# Fitting a nanobody to the helical face of FlgN

The nanobody in this design run covered a helical patch on the flagellar protein FlgN. A methionine and a lysine lay at the middle of the patch, with acidic side chains on either side, and a helix near the N-terminus ran alongside. All the structures and binding effects described here were computed, not measured.

FlgN target: MLIKFLSDAISNLEELIKISNLDMQDIKEANHDAIFQRLESKNNAILMFDRNKDLARDAMLKLSKENPNKSIEEILNPEALMLIDKMRDGLKTLREINKNYAKSVVAVYEFYNSLLENIIPSQRDGYSNKLYSKVDLLRIEA

Starting nanobody: QVQLQESGGGLVQAGGSLRLSCAASGNIFSINSMGWYRQAPGKEREFVAAIRDNGKTYFADSVKGRFTISRDNAKNTVYLQMNSLKPEDTAVYYCASFPLTYWGQGTQVTVSS

A model of the two together, with the target as the first chain:
């Protein structure tokens, strides 16, 4: 039960990392159609990861209740610890990719806004609000 | 698709040593961690050892101190060095990827007393 959920969650996470790296490359090259084409697969991988992560958490909570005098590390065998380490490191990787992707999106947006400011001048207050609103629109979840 | 091929199994006397190899081929960029499971007759398959792409290793308590695991990234091969073998180590040994998507066919290890 626990090993299956951890293994499945890691599979979902590795797919997310793969898609996120492709999106990162394509945003730099302005290949927006490829990013759009992967969106459904990306959302599905997020949903499946969250499901399997929650199932793994529930299985670990059950083991903890069944062994109240032991720490989680004493309860988990080396196989589970390996998979948990792998998931933790994969999540760190995904967070870093997502952070860099968000920076790239903001940089592209600010470049085109700067270009528009030089062609069609706008009020400073409106420009500032657009910038903060765009940053707020970026959703970074792993 | 990835194929995992074990080799190096055989018959050995108690106290002896064997070295198992697991070679990965195919789309190997999809795997970055490998390890070993074993299954004795009438028993459930159990974890033996694993090695991650960062070099960290994990061992079942029953084999700690006796088994070591290493990898040769140039050959996409993982090695299990089994020392001080006991009759309890008799099993079919399977190579596996992590996450558990790909499995080898198994290689027999028999430890005689």
């Amino acid at each position: 039960m626990l090993i299956k959920f951890l293994s499945d969650a890691i599979s979902n996470l590795e797919e997310l990392i793969k898609i996120s790296n492709l999106d990162m490359q394509d945003i730099k090259e302005a290949n927006h159609d490829a990013i759009f084409q992967r969106l459904e697969s990306k959302n599905n991988a997020i949903l499946m990861f969250d499901r399997n992560k929650d199932l793994a958490r529930d299985a670990m909570l059950k083991l903890s209740k069944e062994n109240p005098n032991k720490s989680i590390e004493e309860i988990l065998n080396p196989e589970a610890l390996m998979l948990i380490d792998k998931m933790r490191d994969g999540l760190k990787t995904l967070r870093e990719i997502n952070k860099n992707y968000a920076k790239s999106v903001v940089a592209v947006y600010e470049f085109y806004n700067s270009l528009l400011e030089n062609i069609i001048p706008s009020q400073r207050d409106g420009y500032s609000n657009k910038l903060y609103s765009k940053v707020d629109l970026l959703r970074i979840e792993a | 698709q990835v194929q995992l091929q074990e080799s190096g199994g055989g018959l050995v006397q108690a106290g002896g040593s064997l070295r198992l190899s697991c070679a990965a081929s195919g789309n190997i960029f999809s795997i970055n961690s490998m390890g070993w499971y074993r299954q004795a007759p009438g028993k459930e398959r159990e974890f033996v050892a694993a090695i991650r792409d960062n070099g960290k290793t994990y061992f079942a308590d029953s084999v700690k101190g006796r088994f070591t695991i290493s990898r040769d990234n140039a050959k996409n091969t993982v090695y299990l060095q089994m020392n001080s073998l006991k009759p309890e180590d008799t099993a079919v040994y399977y190579c596996a990827s992590f996450p558990l998507t790909y499995w080898g066919q198994g290689t027999q290890v028999t430890v005689s007393s």

Residues are numbered sequentially along each chain, without an antibody scheme. The nanobody's CDR1 met target K86, while CDR2 spanned target M82, D85, K86 and D89. CDR3 reached from that central patch to target S7, I10, S11 and E14, and the framework covered target P78 and E79. Each variant was made from the parent, meaning the best design up to that point.

## 1. S30F

With S30F in CDR1, predicted binding was much weaker than the parent's. The serine had only grazed target E14, and the variant could not be placed reliably on FlgN. A bulky ring may fit poorly at this edge, but the contacts did not reveal the cause.

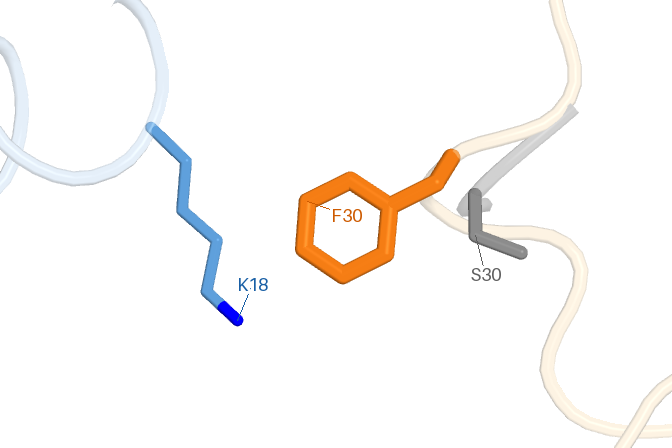
S30F overlaid on the parent's pose, with the old side chain in gray, the new one in orange and target K18 in blue. Each close-up shows one of several predicted models, with close polar atoms joined by dashes; a bond that most other predictions lack is treated as absent in the text.

## 2. Y58I

The CDR2 edit Y58I came out far behind in the prediction. Tyrosine had rested against target M82 and hydrogen-bonded to target D85. Isoleucine offers neither a flat ring nor a hydroxyl, which may be why no convincing binding mode emerged.

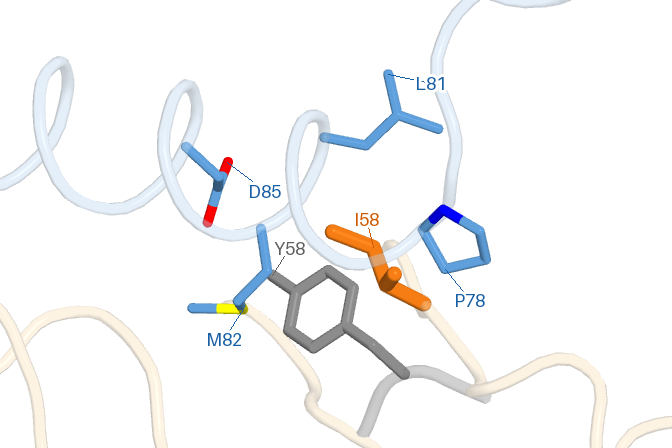
Y58I beside target P78, L81, M82 and D85.

## 3. A50D

A50D, also in CDR2, left predicted binding about the same and was not kept. Aspartate preserved alanine's contact with target M82 and added a salt bridge to target K86. However, the pose shifted: binder N32 lost its hydrogen bond to that lysine, and binder Y37 switched its hydrogen bond from target E79 to K86. The gains and losses probably offset each other.

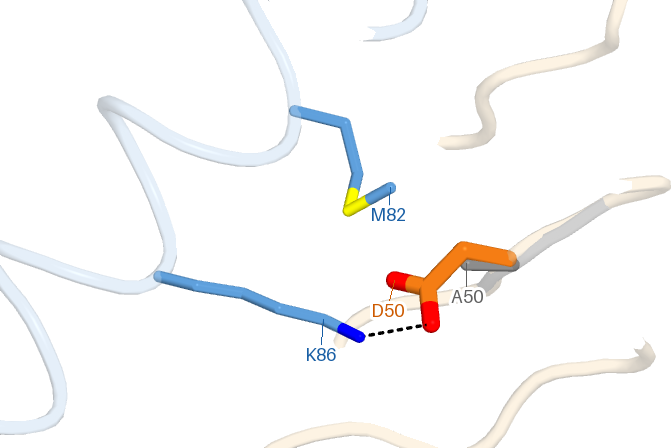
A50D with target M82 and K86, the parent overlaid on the new pose.

## 4. S33A

S33A in CDR1 was predicted to weaken binding. Alanine still touched target K86 but could not make serine's hydrogen bond, suggesting that the lysine's charged tip benefits from a polar partner here.

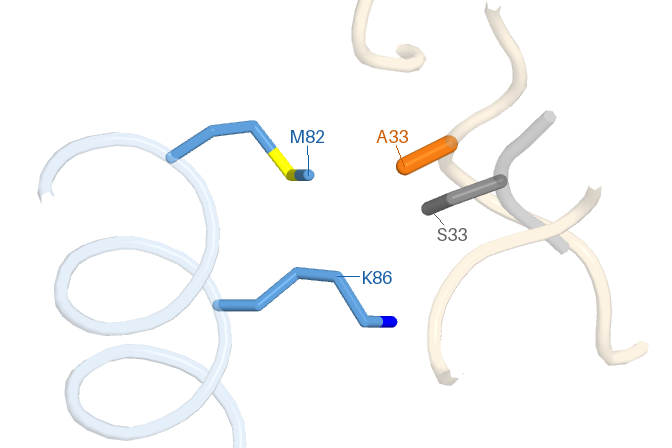
S33A near target M82 and K86.

## 5. F98L

In CDR3, F98L was predicted to destabilize the complex. Phenylalanine had spread across target M82, L83 and K86, whereas leucine reached only the methionine. Binder P99 also lost contact with target S11, and binder L100 lost its backbone hydrogen bond to target S7. The broad ring may both cover the central patch and position the rest of the loop.

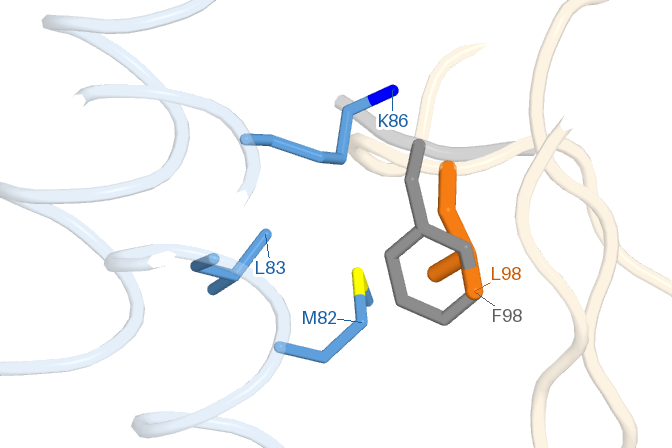
F98L with target M82, L83 and K86.

## 6. S33L

The S33L variant came out behind the parent in the prediction. Leucine lay against target M82 and K86 but gave up the hydrogen bond to the lysine. Meanwhile, binder R52 stopped packing against those residues and formed a salt bridge with target D85. As with alanine, nonpolar contact seemed a poor substitute for a polar interaction.

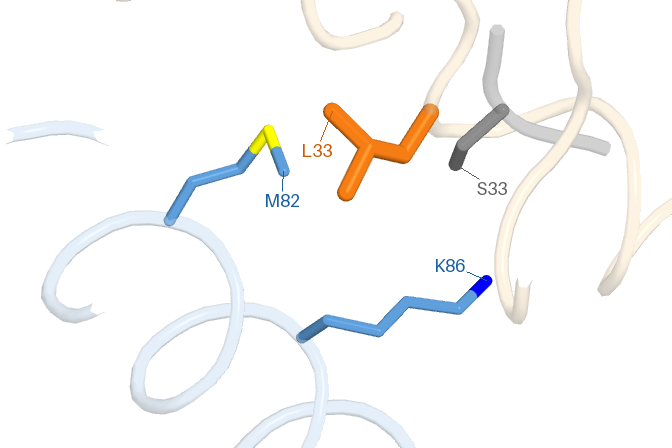
S33L alongside target M82 and K86.

## 7. T101I

T101I in CDR3 was predicted to strengthen binding, and this variant became the parent. Threonine and isoleucine both only brushed target S11, so the contacts did not explain the gain. Isoleucine keeps threonine's branched shape while being more hydrophobic, and any effect on the loop may have been indirect.

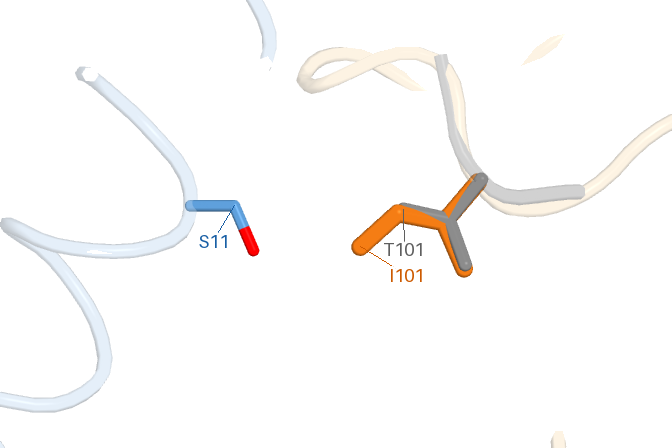
T101I next to target S11.

## 8. L100P

Adding L100P to the parent, which now carried I101, made predicted binding much weaker. The backbone hydrogen bond to target S7 disappeared, and neighboring binder P99 lost its contacts with target S11 and E14. Binder F98 traded packing against target K86 for a backbone hydrogen bond. Proline lacks an amide hydrogen and restricts the backbone, so it probably spoiled CDR3's fit along the N-terminal helix.

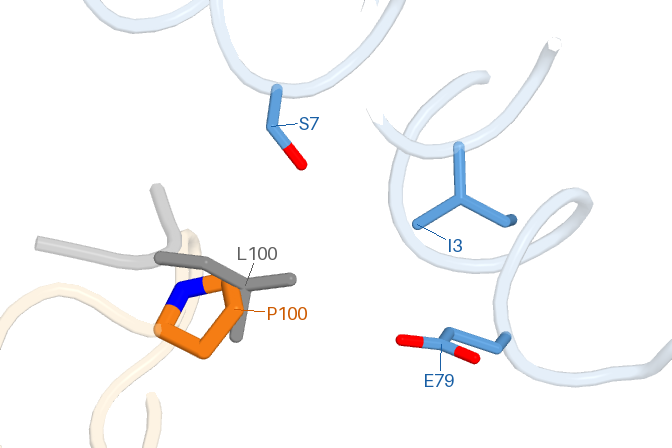
L100P with target I3, S7 and E79.

## 9. R52Y

R52Y in CDR2 was predicted to destabilize the complex severely. Arginine had lain along target M82 and K86 while forming a salt bridge with target D89. Tyrosine offers packing surface but no positive charge, and the variant had no dependable pose.

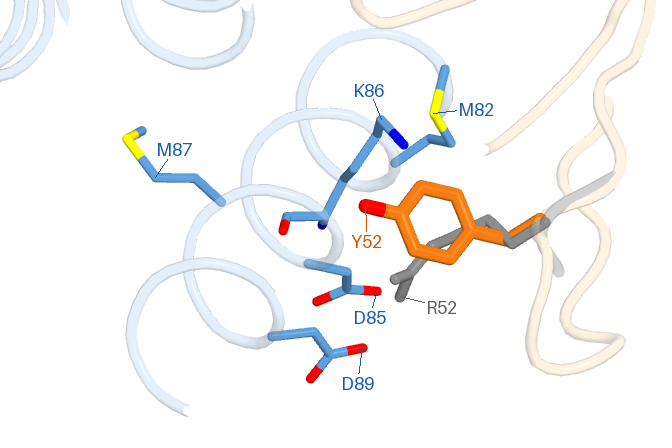
R52Y overlaid on the parent's pose, near target M82, D85, K86 and D89.

## 10. Y58M

Predicted binding was far weaker with Y58M, and the nanobody's placement was uncertain. Methionine could in principle pack against target M82, but it cannot reproduce tyrosine's hydrogen bond to target D85. Flexible hydrophobic bulk was apparently insufficient.

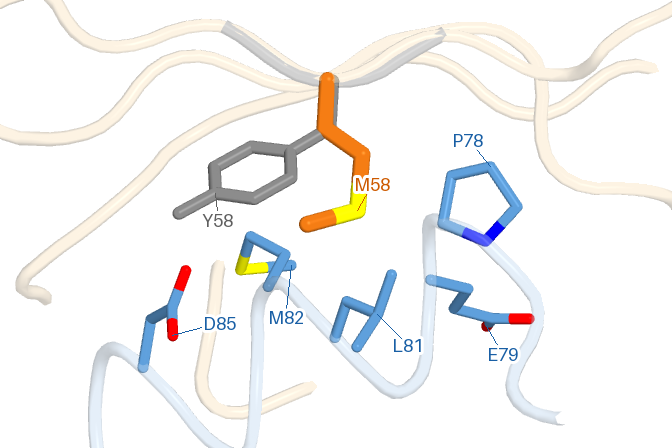
Y58M on the parent's pose, with target residues including M82 and D85.

## 11. Y58R

The Y58R variant fell well behind in the prediction. Arginine might seem a natural partner for acidic target D85, yet no trustworthy pose supported that pairing. A complementary charge seemingly could not replace the tyrosine ring against target M82.

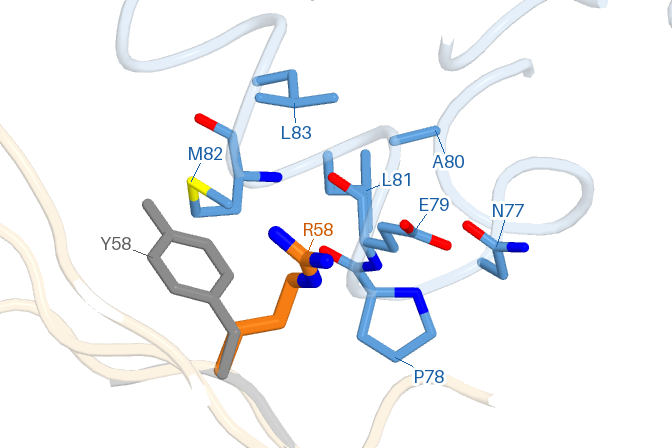
Y58R on the parent's pose, beside target N77 through L83.

## 12. Y58N

Y58N was predicted to weaken binding sharply, again leaving the complex poorly defined. Asparagine can donate a hydrogen bond but is much shorter than tyrosine. Together, the replacements suggested that this position needs both aromatic packing against target M82 and the reach to bond with target D85.

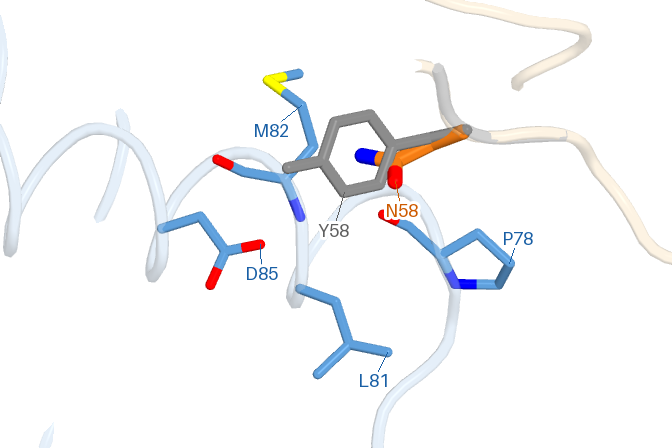
Y58N overlaid on the parent's pose, with target P78, L81, M82 and D85.

## 13. R52T

With R52T, predicted binding was much weaker, and no reliable arrangement emerged. Short, neutral threonine would be expected to sacrifice both arginine's packing against target M82 and K86 and its salt bridge to target D89.

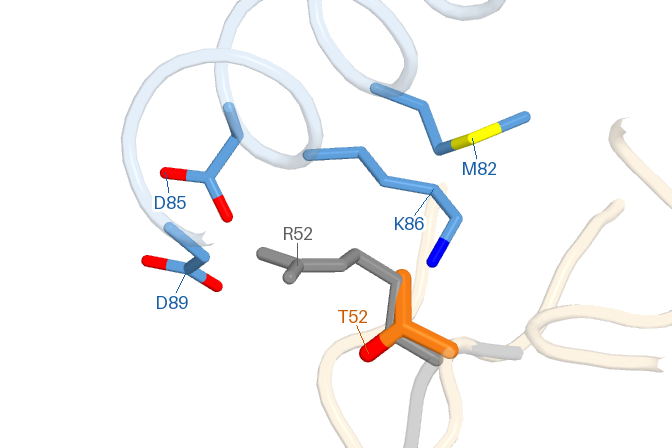
R52T near target M82, D85, K86 and D89.

## 14. R52F

R52F came out far behind the parent in the prediction, with too uncertain a pose to assign contacts. Like tyrosine and threonine, phenylalanine cannot form a salt bridge with target D89. Since large and small neutral residues all fared badly, arginine's combination of charge and reach probably mattered.

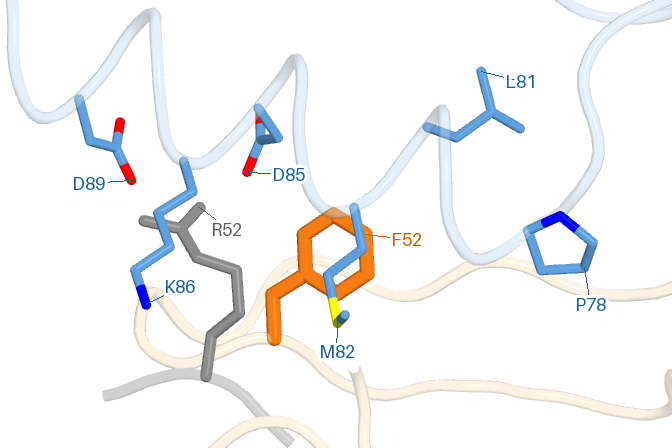
R52F among target residues including M82, D85, K86 and D89.

## 15. S33D

The CDR1 edit S33D was predicted to stabilize the complex and was carried forward. Aspartate stayed against target K86 and replaced serine's hydrogen bond with a salt bridge, although binder N32 lost its own hydrogen bond to that lysine. The charge pair likely outweighed this loss, consistent with the setbacks from nonpolar alanine and leucine at the same position.

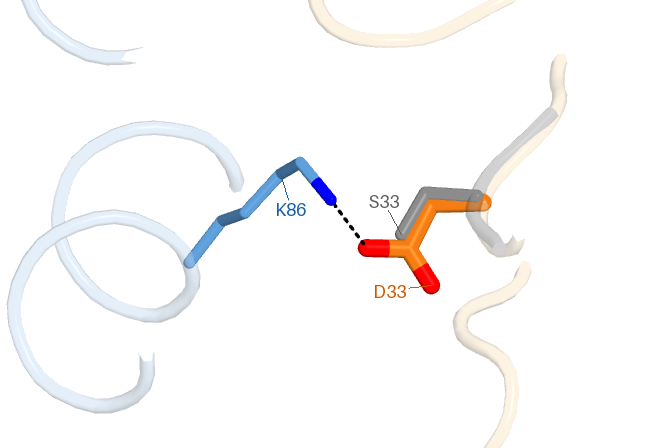
S33D beside target K86.

## What FlgN wants from a binder

The best design combined T101I and S33D. Its predicted binding was stronger than the starting nanobody's, and its interface was modelled with confidence.

Final nanobody: QVQLQESGGGLVQAGGSLRLSCAASGNIFSINDMGWYRQAPGKEREFVAAIRDNGKTYFADSVKGRFTISRDNAKNTVYLQMNSLKPEDTAVYYCASFPLIYWGQGTQVTVSS

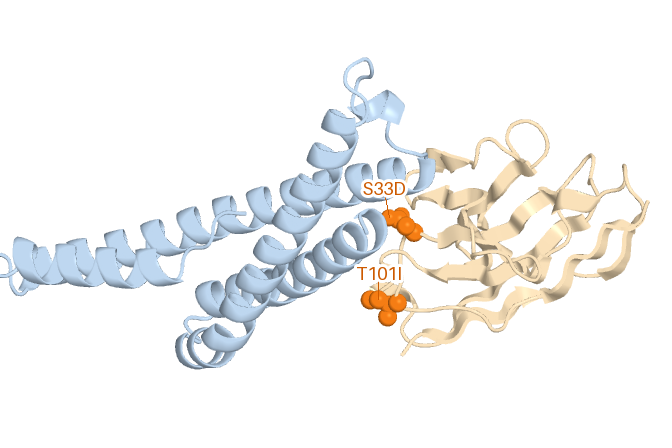
The final complex, with FlgN in pale blue, the nanobody in pale orange and the S33D and T101I side chains as orange spheres.

The predictions favored packing around target M82, surrounded by well-placed polar partners. Binder Y58 supplied a ring for that methionine and a hydroxyl for target D85, while binder R52 stretched a long, positive side chain to target D89. Aromatic binder F98 covered target M82, L83 and K86. An acidic partner for that lysine helped at binder position 33 but brought no net gain at position 50.

At the edge, the predictions favored keeping binder P99 against the N-terminal helix and the backbone of binder L100 bonded to target S7. They also preferred isoleucine to threonine at binder position 101, for unclear reasons. Binder Y37, F47 and K56 contacted the target too, though, like P99, they were never edited.

The changes to avoid, as predicted here, were nonpolar residues at binder position 33, leucine at 98, phenylalanine at 30, proline at 100, and every tested replacement of R52 or Y58.